# Reshaping a minibinder for an enterococcal Spx protein

A lone phenylalanine sits among leucines, glutamates and asparagines in a patch of helices and loops on our target, an Spx/MgsR family RNA polymerase-binding regulatory protein from Enterococcus. Every structure and binding outcome here is a computational prediction, and none comes from an assay.

Target: MIKVYYLSKTNSGRTAMRWLENHNLEYVDRKITKKNPIKVHEIKKILALAENGFDDLINARTKKFQALEINENECSTEYLIGILIQNPSVIKLPIIIDEKKIVIGFNEREIRCFLSKEYRRTQLLDSGSYYLEE

Starting minibinder: SQEEENAARFAAIAAEFEAALAERSLKGMLSALKRALDMLEKGKLMMTIYRIFIKQRRQYHKLRREKLAEELQQ

Co-folded model of the target and the binder:
């Protein structure tokens, strides 16, 4: 099941959801709010699929992230996950994800990986899942 | 310290991964990555160590994709 993470409906978030709907792909609308914050297990699943881990997930250009003055060479993965949970505006969004695939941000070429098994097979060489598989 | 012990254990697993990579053994590389991931889930890894894990995971997937591409050409 495809899930779409977003903090607010930006143009890219709306475009991603509209694209899925136009292609008859079911998805779960996962808005990050104070009442339903992103959870540790959700971040860990994202990190398992993201090719570059935290570097794909963190928008380091935000004033919010820069104000935190985090020395990544001296912090733990647990600490950084906590920062993302408490400061969701520093997360690169939208995130479109299922059991094996992830697309961060809206990119029409990349989001096509959700269409079919035949399409996924032919695209595996260009944009792959980075989760561990035997 | 516990941090130093965890770093040493990860370094040994990372060396095992590099040996498997040199032999182009997907099975050996995956085995090392699974043990490294188990350390991540059980312990608090520093980001410097985590980045080594991410680099090795990328190397594994690169070789896996290469071998899959060879199979699809047949």
């Amino acid at each position: 099941m495809i899930k779409v993470y977003y903090l607010s409906k930006t143009n890219s978030g709306r475009t991603a959801m509209r694209w899925l709907e136009n292609h008859n792909l079911e998805y779960v609308d996962r808005k990050i709010t104070k009442k339903n914050p992103i959870k540790v297990h959700e971040i860990k699943k994202i990190l398992a699929l993201a090719e570059n881990g935290f570097d794909d997930l963190i928008n380091a250009r935000t004033k919010k992230f820069q104000a935190l003055e985090i020395n990544e060479n001296e912090c733990s993965t647990e600490y950084l996950i906590g920062i993302l949970i408490q400061n969701p505006s520093v997360i690169k969004l939208p995130i479109i994800i299922d059991e094996k695939k992830i697309v961060i941000g809206f990119n029409e070429r990349e989001i096509r990986c959700f269409l079919s098994k035949e399409y996924r097979r032919t695209q595996l060489l260009d944009s792959g899942s980075y989760y561990l598989e035997e | 310290s516990q941090e130093e012990e965890n770093a040493a254990r990860f370094a040994a697993i990372a060396a095992e991964f590099e040996a498997a990579l040199a032999e182009r053994s997907l099975k050996g590389m995956l085995s090392a990555l699974k043990r490294a991931l188990d350390m991540l889930e059980k312990g608090k890894l520093m980001m410097t160590i985590y980045r080594i894990f991410i680099k090795q995971r990328r190397q594994y997937h690169k070789l896996r994709r290469e071998k899959l591409a060879e199979e699809l050409q047949q």

The 74-residue binder has three helices. Its third helix and the preceding loop lie across the patch around target Phe54, while parts of helices 2 and 3 reach the target's C-terminal tail. Each mutant is built from, and compared with, the best design so far: the incumbent.

## 1. What does a hydroxyl do at position 53?

F53Y, in helix 3, increases predicted affinity and becomes the incumbent. Neither ring touches the target steadily, and binder Arg57, His61 and Arg64 give up some contact with the tail. The contacts do not explain the gain.

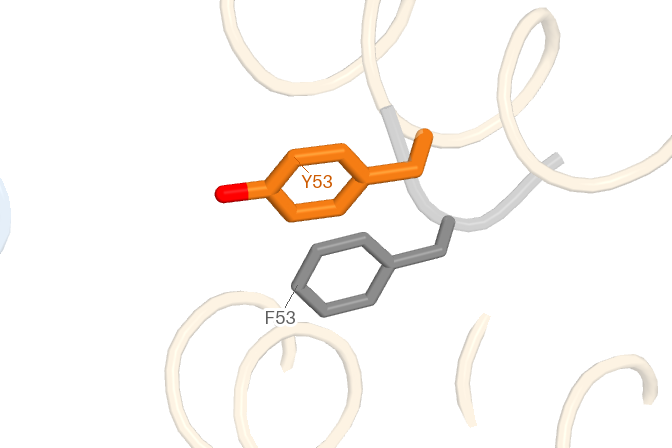
F53Y, with the old side chain gray and the new one orange; target residues, blue in these close-ups, are too distant to be drawn here. These views use one predicted model apiece and draw its polar contacts as dashes; only those that persist from model to model count as bonds in the text.

## 2. How does tyrosine fare at position 41?

With E41Y, in helix 2, predicted affinity decreases. The ring adds packing against target Lys44 and the backbone hydrogen bond there survives. However, binder Arg51 and Arg58 lose their salt bridges to target Asp55 and Glu51, which may outweigh that packing.

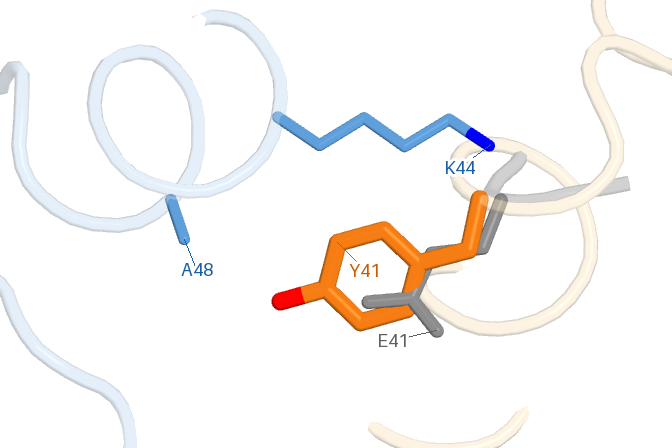
E41Y beside target Lys44 and Ala48.

## 3. What happens with substitutions in the loop and helix 3?

G43N/Y50H/R51K is expected to be a weaker binder. Loop residue Asn43 makes no steady contact. His50 retains target Phe54 and Thr77 but loses Gly53, while Lys51 keeps the Glu72 salt bridge and trades Asp55 for a hydrogen bond to Asn73. No single mutation can be blamed.

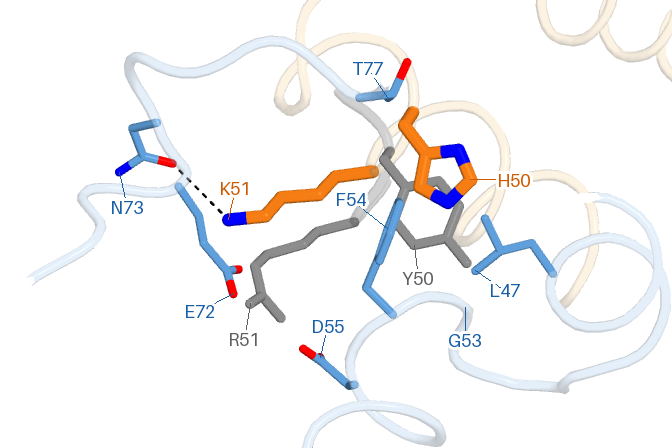
Y50H/R51K with target Gly53, Phe54, Asp55, Glu72, Asn73 and Thr77.

## 4. Can glutamine stand in for Arg57?

R57Q, in helix 3, underperforms badly in silico, with no reliable placement on the target. The arginine hydrogen-bonds to the backbone of target Leu47, Ala48 and Ala50, where a helix ends. Carbonyls exposed at a helix end suit a positive, multi-donor group, and glutamine probably lacks both the reach and the charge.

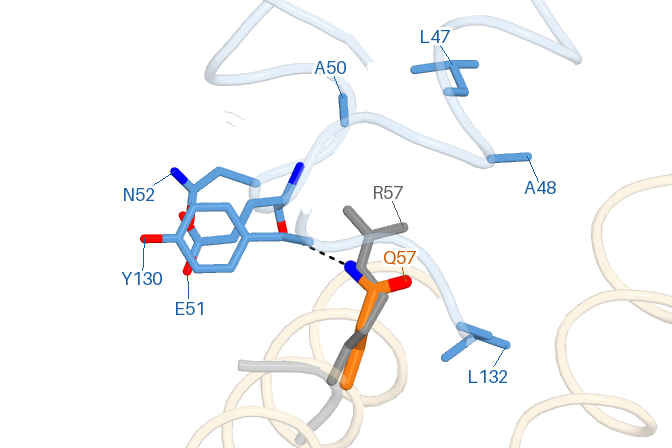
R57Q near target Leu47, Ala48 and Ala50.

## 5. What does a charge do at position 68?

L68K leaves predicted affinity about the same and is not kept. Late in helix 3, neither side chain holds a steady target contact, so there seems little to disturb.

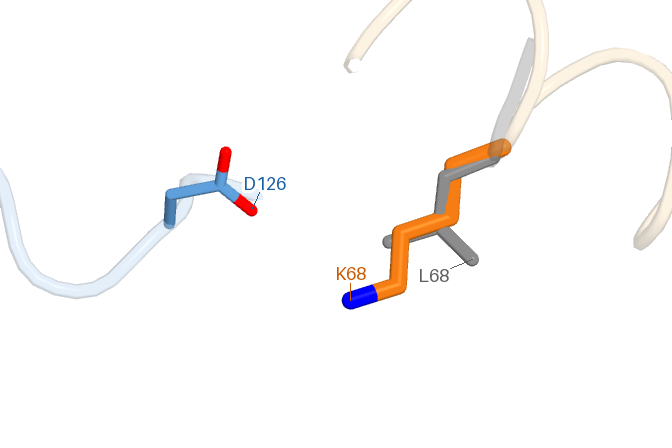
L68K near target Asp126, with the old binder laid onto the new pose.

## 6. How does isoleucine compare with Tyr60?

The modelled interface deteriorates sharply with Y60I, in helix 3. Neither residue has a steady target contact, yet the binder shifts and its Arg58 loses the salt bridge to target Glu51. Any role for the tyrosine may be indirect.

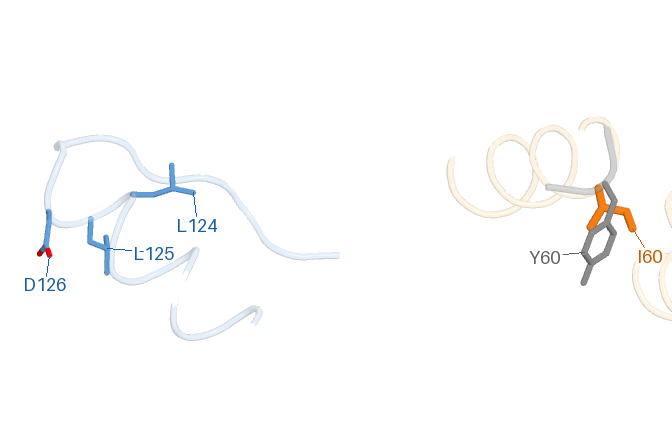
Y60I near target Leu124, Leu125 and Asp126.

## 7. What do a leucine and two acids do in helix 3?

The predicted effect of Y50L/R51E/L68D is strongly negative. The binder docks differently: Leu50 leaves target Phe54 for Lys44, Leu47 and Ala48, and binder Asp68 has no steady partner. Binder Glu51 lies against target Thr77, and the arginine's bridges to Asp55 and Glu72 are gone. Charge repulsion plausibly contributes.

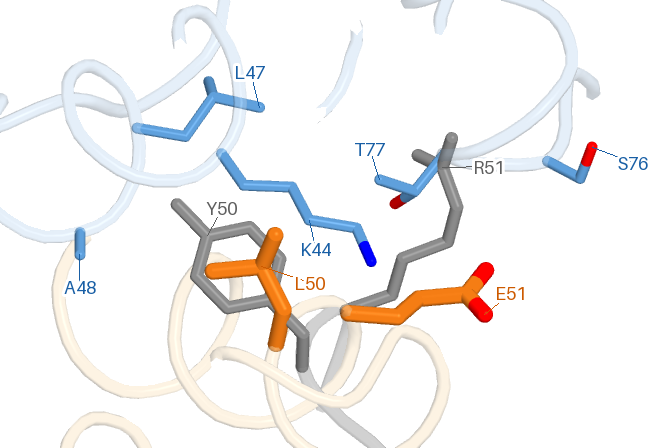
Y50L/R51E with target Lys44, Leu47, Ala48 and Thr77, the old binder laid onto the new pose.

## 8. Can lysine stand in for Arg58?

R58K, in helix 3, makes no appreciable difference to predicted affinity, so the incumbent stays. Lysine still lies against target Glu51 and replaces the salt bridge with a hydrogen bond to Asn52, apparently an even exchange.

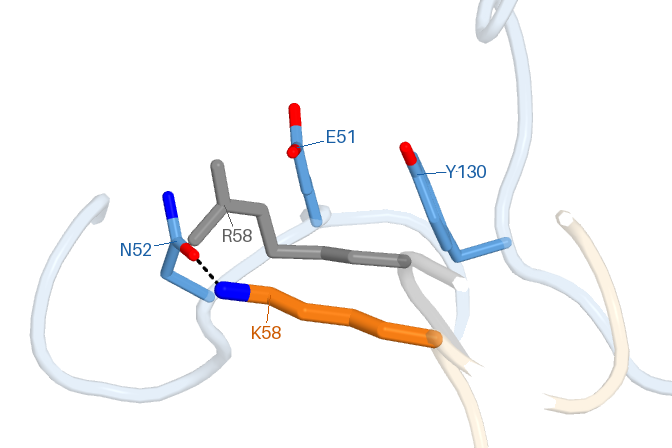
R58K with target Glu51 and Asn52.

## 9. What follows from changing positions 30, 47 and 58?

L30R/M47H/R58A is expected to be a much weaker binder. Arg30, in helix 2, reaches target Glu133. His47, opening helix 3, keeps target Phe54 and Leu80 but loses methionine's packing with Cys75 and Thr77, and Ala58 lets go of target Glu51. A polar ring in a greasy recess and a lost salt bridge are both plausible costs.

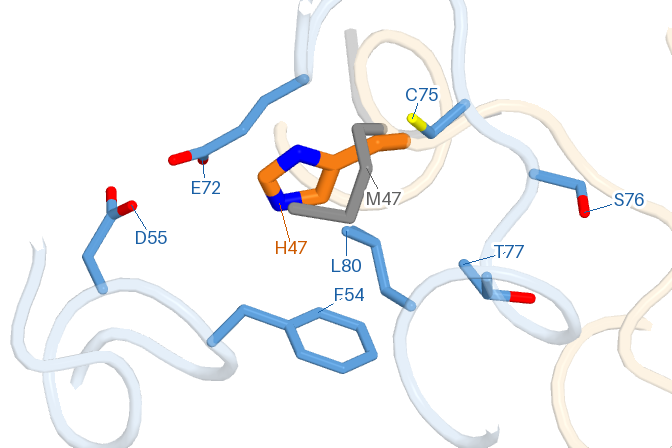
M47H among target Phe54, Glu72, Cys75, Thr77 and Leu80.

## 10. How does arginine compare with Tyr60?

Predicted affinity decreases steeply with Y60R, and no dependable binding arrangement emerges. Both a hydrophobic and a charged replacement have now fared poorly, suggesting that the tyrosine matters in a way its contacts do not reveal.

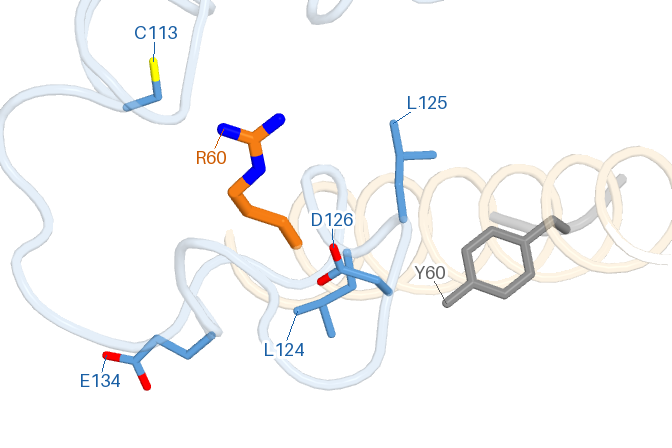
Y60R laid onto the earlier design's pose, near target Cys113, Leu124, Leu125, Asp126 and Glu134.

## 11. What does an acid do at position 58?

R58D has a large negative predicted effect, leaving the binder's placement uncertain. Aspartate would face target Glu51 with a like charge. Since lysine is tolerated, this position seems to prefer a long, positive side chain.

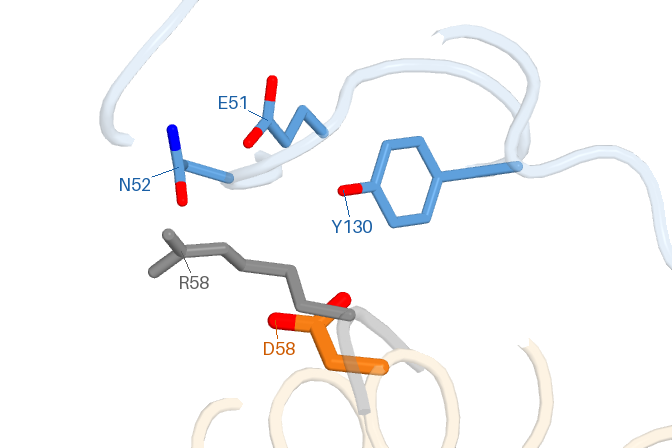
R58D near target Glu51 and Asn52.

## 12. What do substitutions in the first two helices bring?

A8R/L40F/E41M outperforms the incumbent in silico and replaces it. In helix 2, Leu40 only grazes target Thr77, whereas Phe40 nestles against Lys44, Leu47, Thr77 and Ile81. Met41 adds packing with target Lys44, and Arg8, in helix 1, makes no steady contact. Covering that largely hydrophobic surface is a likely benefit, though the mutations are not separated.

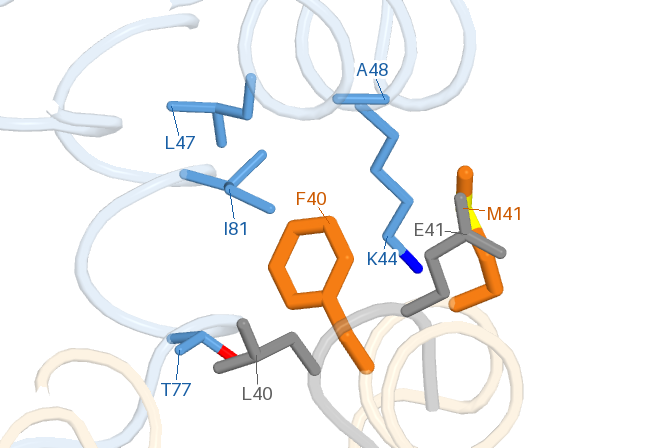
L40F/E41M with target Lys44, Leu47, Ala48, Thr77 and Ile81.

## 13. What happens when helix 3 exchanges hydrophobic residues?

With M47L/I54F/L72F, the modelled interface deteriorates markedly. Leu47 keeps methionine's partners and the binder's new Phe54 adds target Gly53 to its Asn52 contact, but Phe72 loses target Leu124. Binder Phe40 also loses target Lys44, and Arg57 its bond to Leu47. The new shapes may unsettle their neighbors.

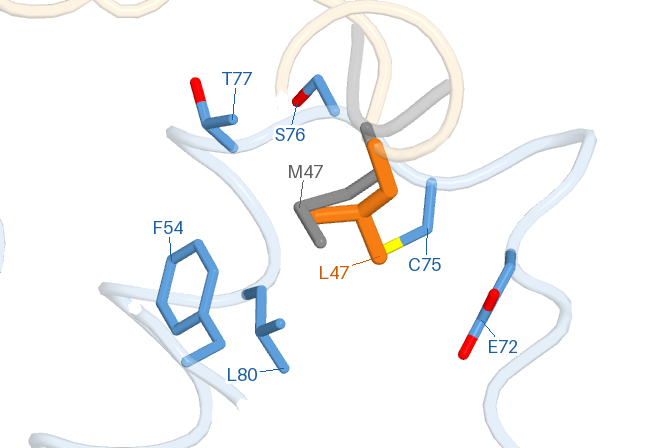
M47L among target Phe54, Glu72, Cys75, Thr77 and Leu80.

## 14. What follows from changing positions 37, 50 and 54?

L37Y/Y50E/I54L underperforms by a wide margin in silico and yields no trustworthy complex. The original residues touch target Leu132 from helix 2, and Asn52, Gly53, Phe54 and Thr77 from helix 3. Placing an acid against target Phe54 is one suspect.

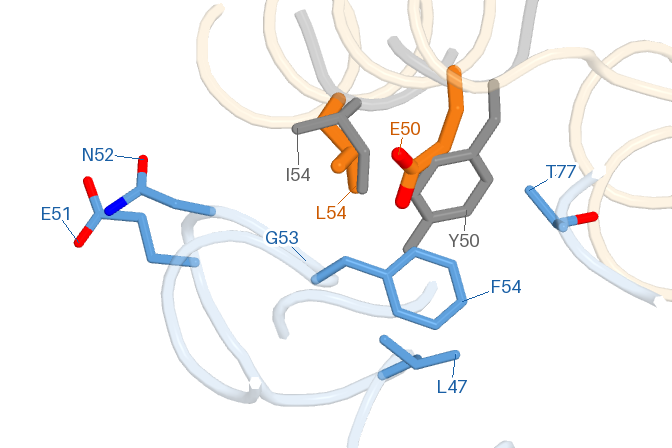
Y50E/I54L near target Asn52, Gly53, Phe54 and Thr77.

## 15. How do aromatics fare at positions 41, 57 and 72?

Predicted affinity decreases greatly for M41W/R57W/L72Y. The binder shifts, with Trp41 touching target Lys44 and Leu47 and Tyr72 losing Leu124. Trp57 lies against target Leu49 and Glu51 and bonds to the Ala50 backbone, but drops Leu47 and Ala48. As with glutamine, losing arginine's hold on the helix end may be costly.

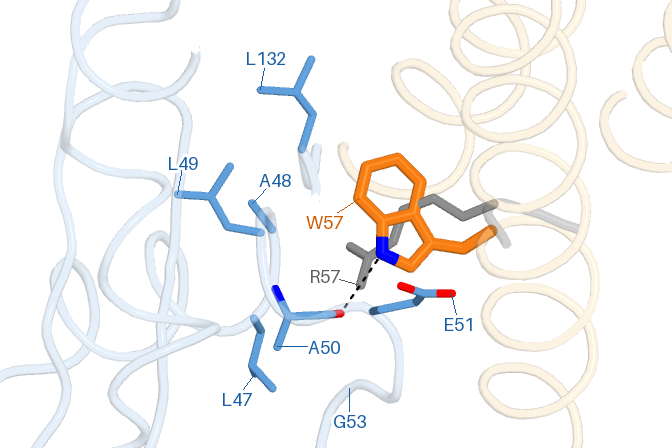
R57W near target Leu47, Ala48, Leu49, Ala50 and Glu51.

## 16. What follows from changing positions 40, 45 and 72?

F40M/L45V/L72F is expected to be a far weaker binder. Val45, in the loop, preserves the backbone bonding to target Thr77, but Met40 keeps none of the ring's contacts, Phe72 loses target Leu124, and the binder shifts. This fits a role for Phe40 without isolating it.

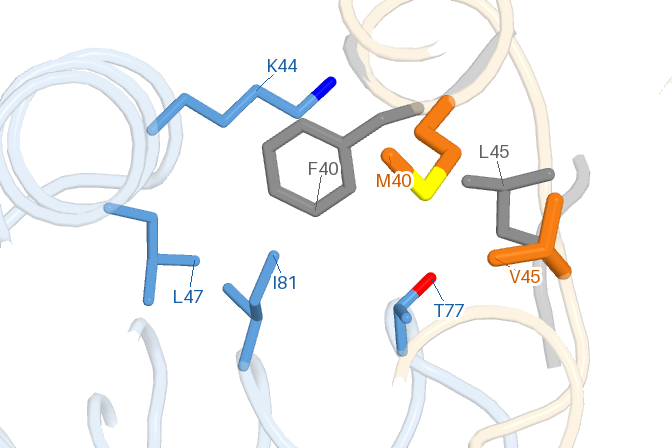
F40M/L45V with target Lys44, Leu47, Thr77 and Ile81.

## 17. What follows from changing positions 40, 50 and 51?

The predicted effect of F40L/Y50F/R51N is negative. Phe50 keeps tyrosine's partners and adds target Leu47. Leu40 retains only a backbone hydrogen bond with target Lys44, and Asn51 abandons Glu72 and Asn73. Those losses seem the likelier causes.

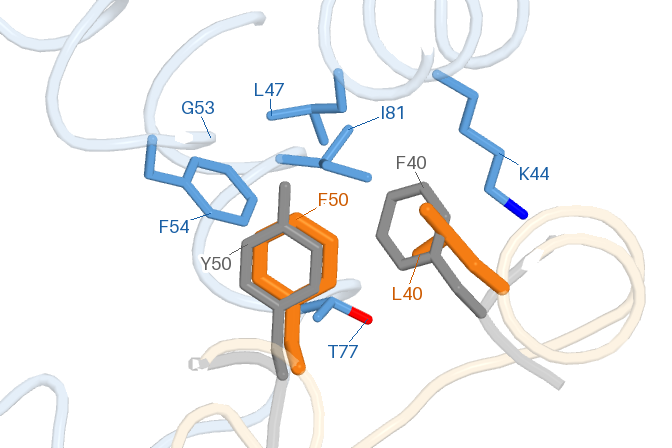
F40L/Y50F with target Lys44, Leu47, Gly53, Phe54, Thr77 and Ile81.

## 18. How does Phe50 fare in different company?

With A15R/I49Q/Y50F, predicted affinity increases, and the mutant becomes the incumbent. Arg15 in helix 1 and Gln49 in helix 3 make no steady target contact. Phe50 stays against target Phe54 and Thr77, binder Ile54 gains Gly53, and Arg57 trades the backbone of target Leu47 for that of Glu51. The hydroxyl appears dispensable, but the contacts do not clearly explain the gain.

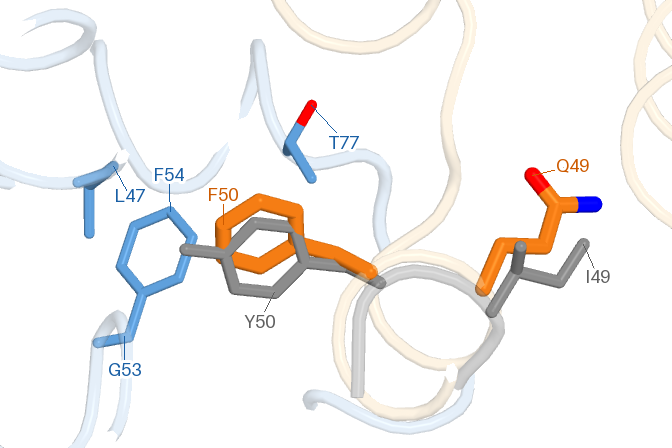
I49Q/Y50F near target Leu47, Gly53, Phe54 and Thr77.

## What does this target want from a binder?

The best design carries A8R/A15R/L40F/E41M/I49Q/Y50F/F53Y. Its interface is modelled with confidence, and it is predicted to bind far better than the starting design.

Final minibinder: SQEEENARRFAAIAREFEAALAERSLKGMLSALKRALDMFMKGKLMMTQFRIYIKQRRQYHKLRREKLAEELQQ

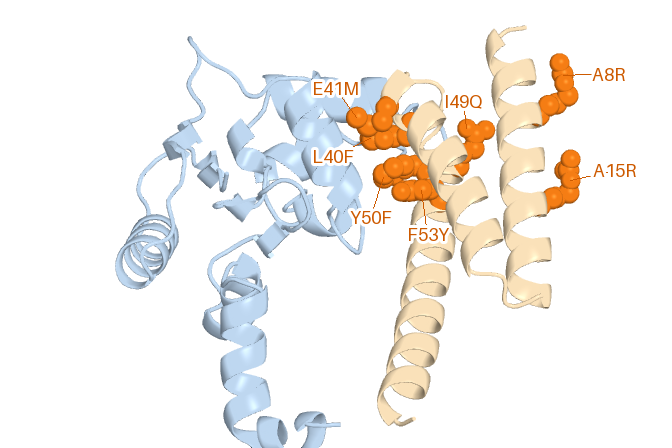
The final complex, with the target pale blue, the binder pale orange and side chains that differ from the start as orange spheres.

The predictions favor a hydrophobic center. Binder Met47 and an aromatic ring at 50 cover target Phe54 and Thr77, while Phe40 covers Leu47 and Ile81. The backbones of binder residues 45 and 47 pair with target Thr77 and Cys75. The final interface has no steady contact with the tail.

Around that center, they favor positive side chains: binder Arg57 for the target backbone at Ala48, Ala50 and Glu51, Arg51 for Glu72 and Asn73, and arginine or lysine at 58 beside Glu51 and Asn52.

They argue against replacing binder Arg57 or Tyr60, putting an acid at 58, or putting tyrosine at 41. More tentatively, since the evidence comes from combined mutations, they disfavor acids at 50 and 51, replacing Met47 or Leu72, and giving up the ring at 40.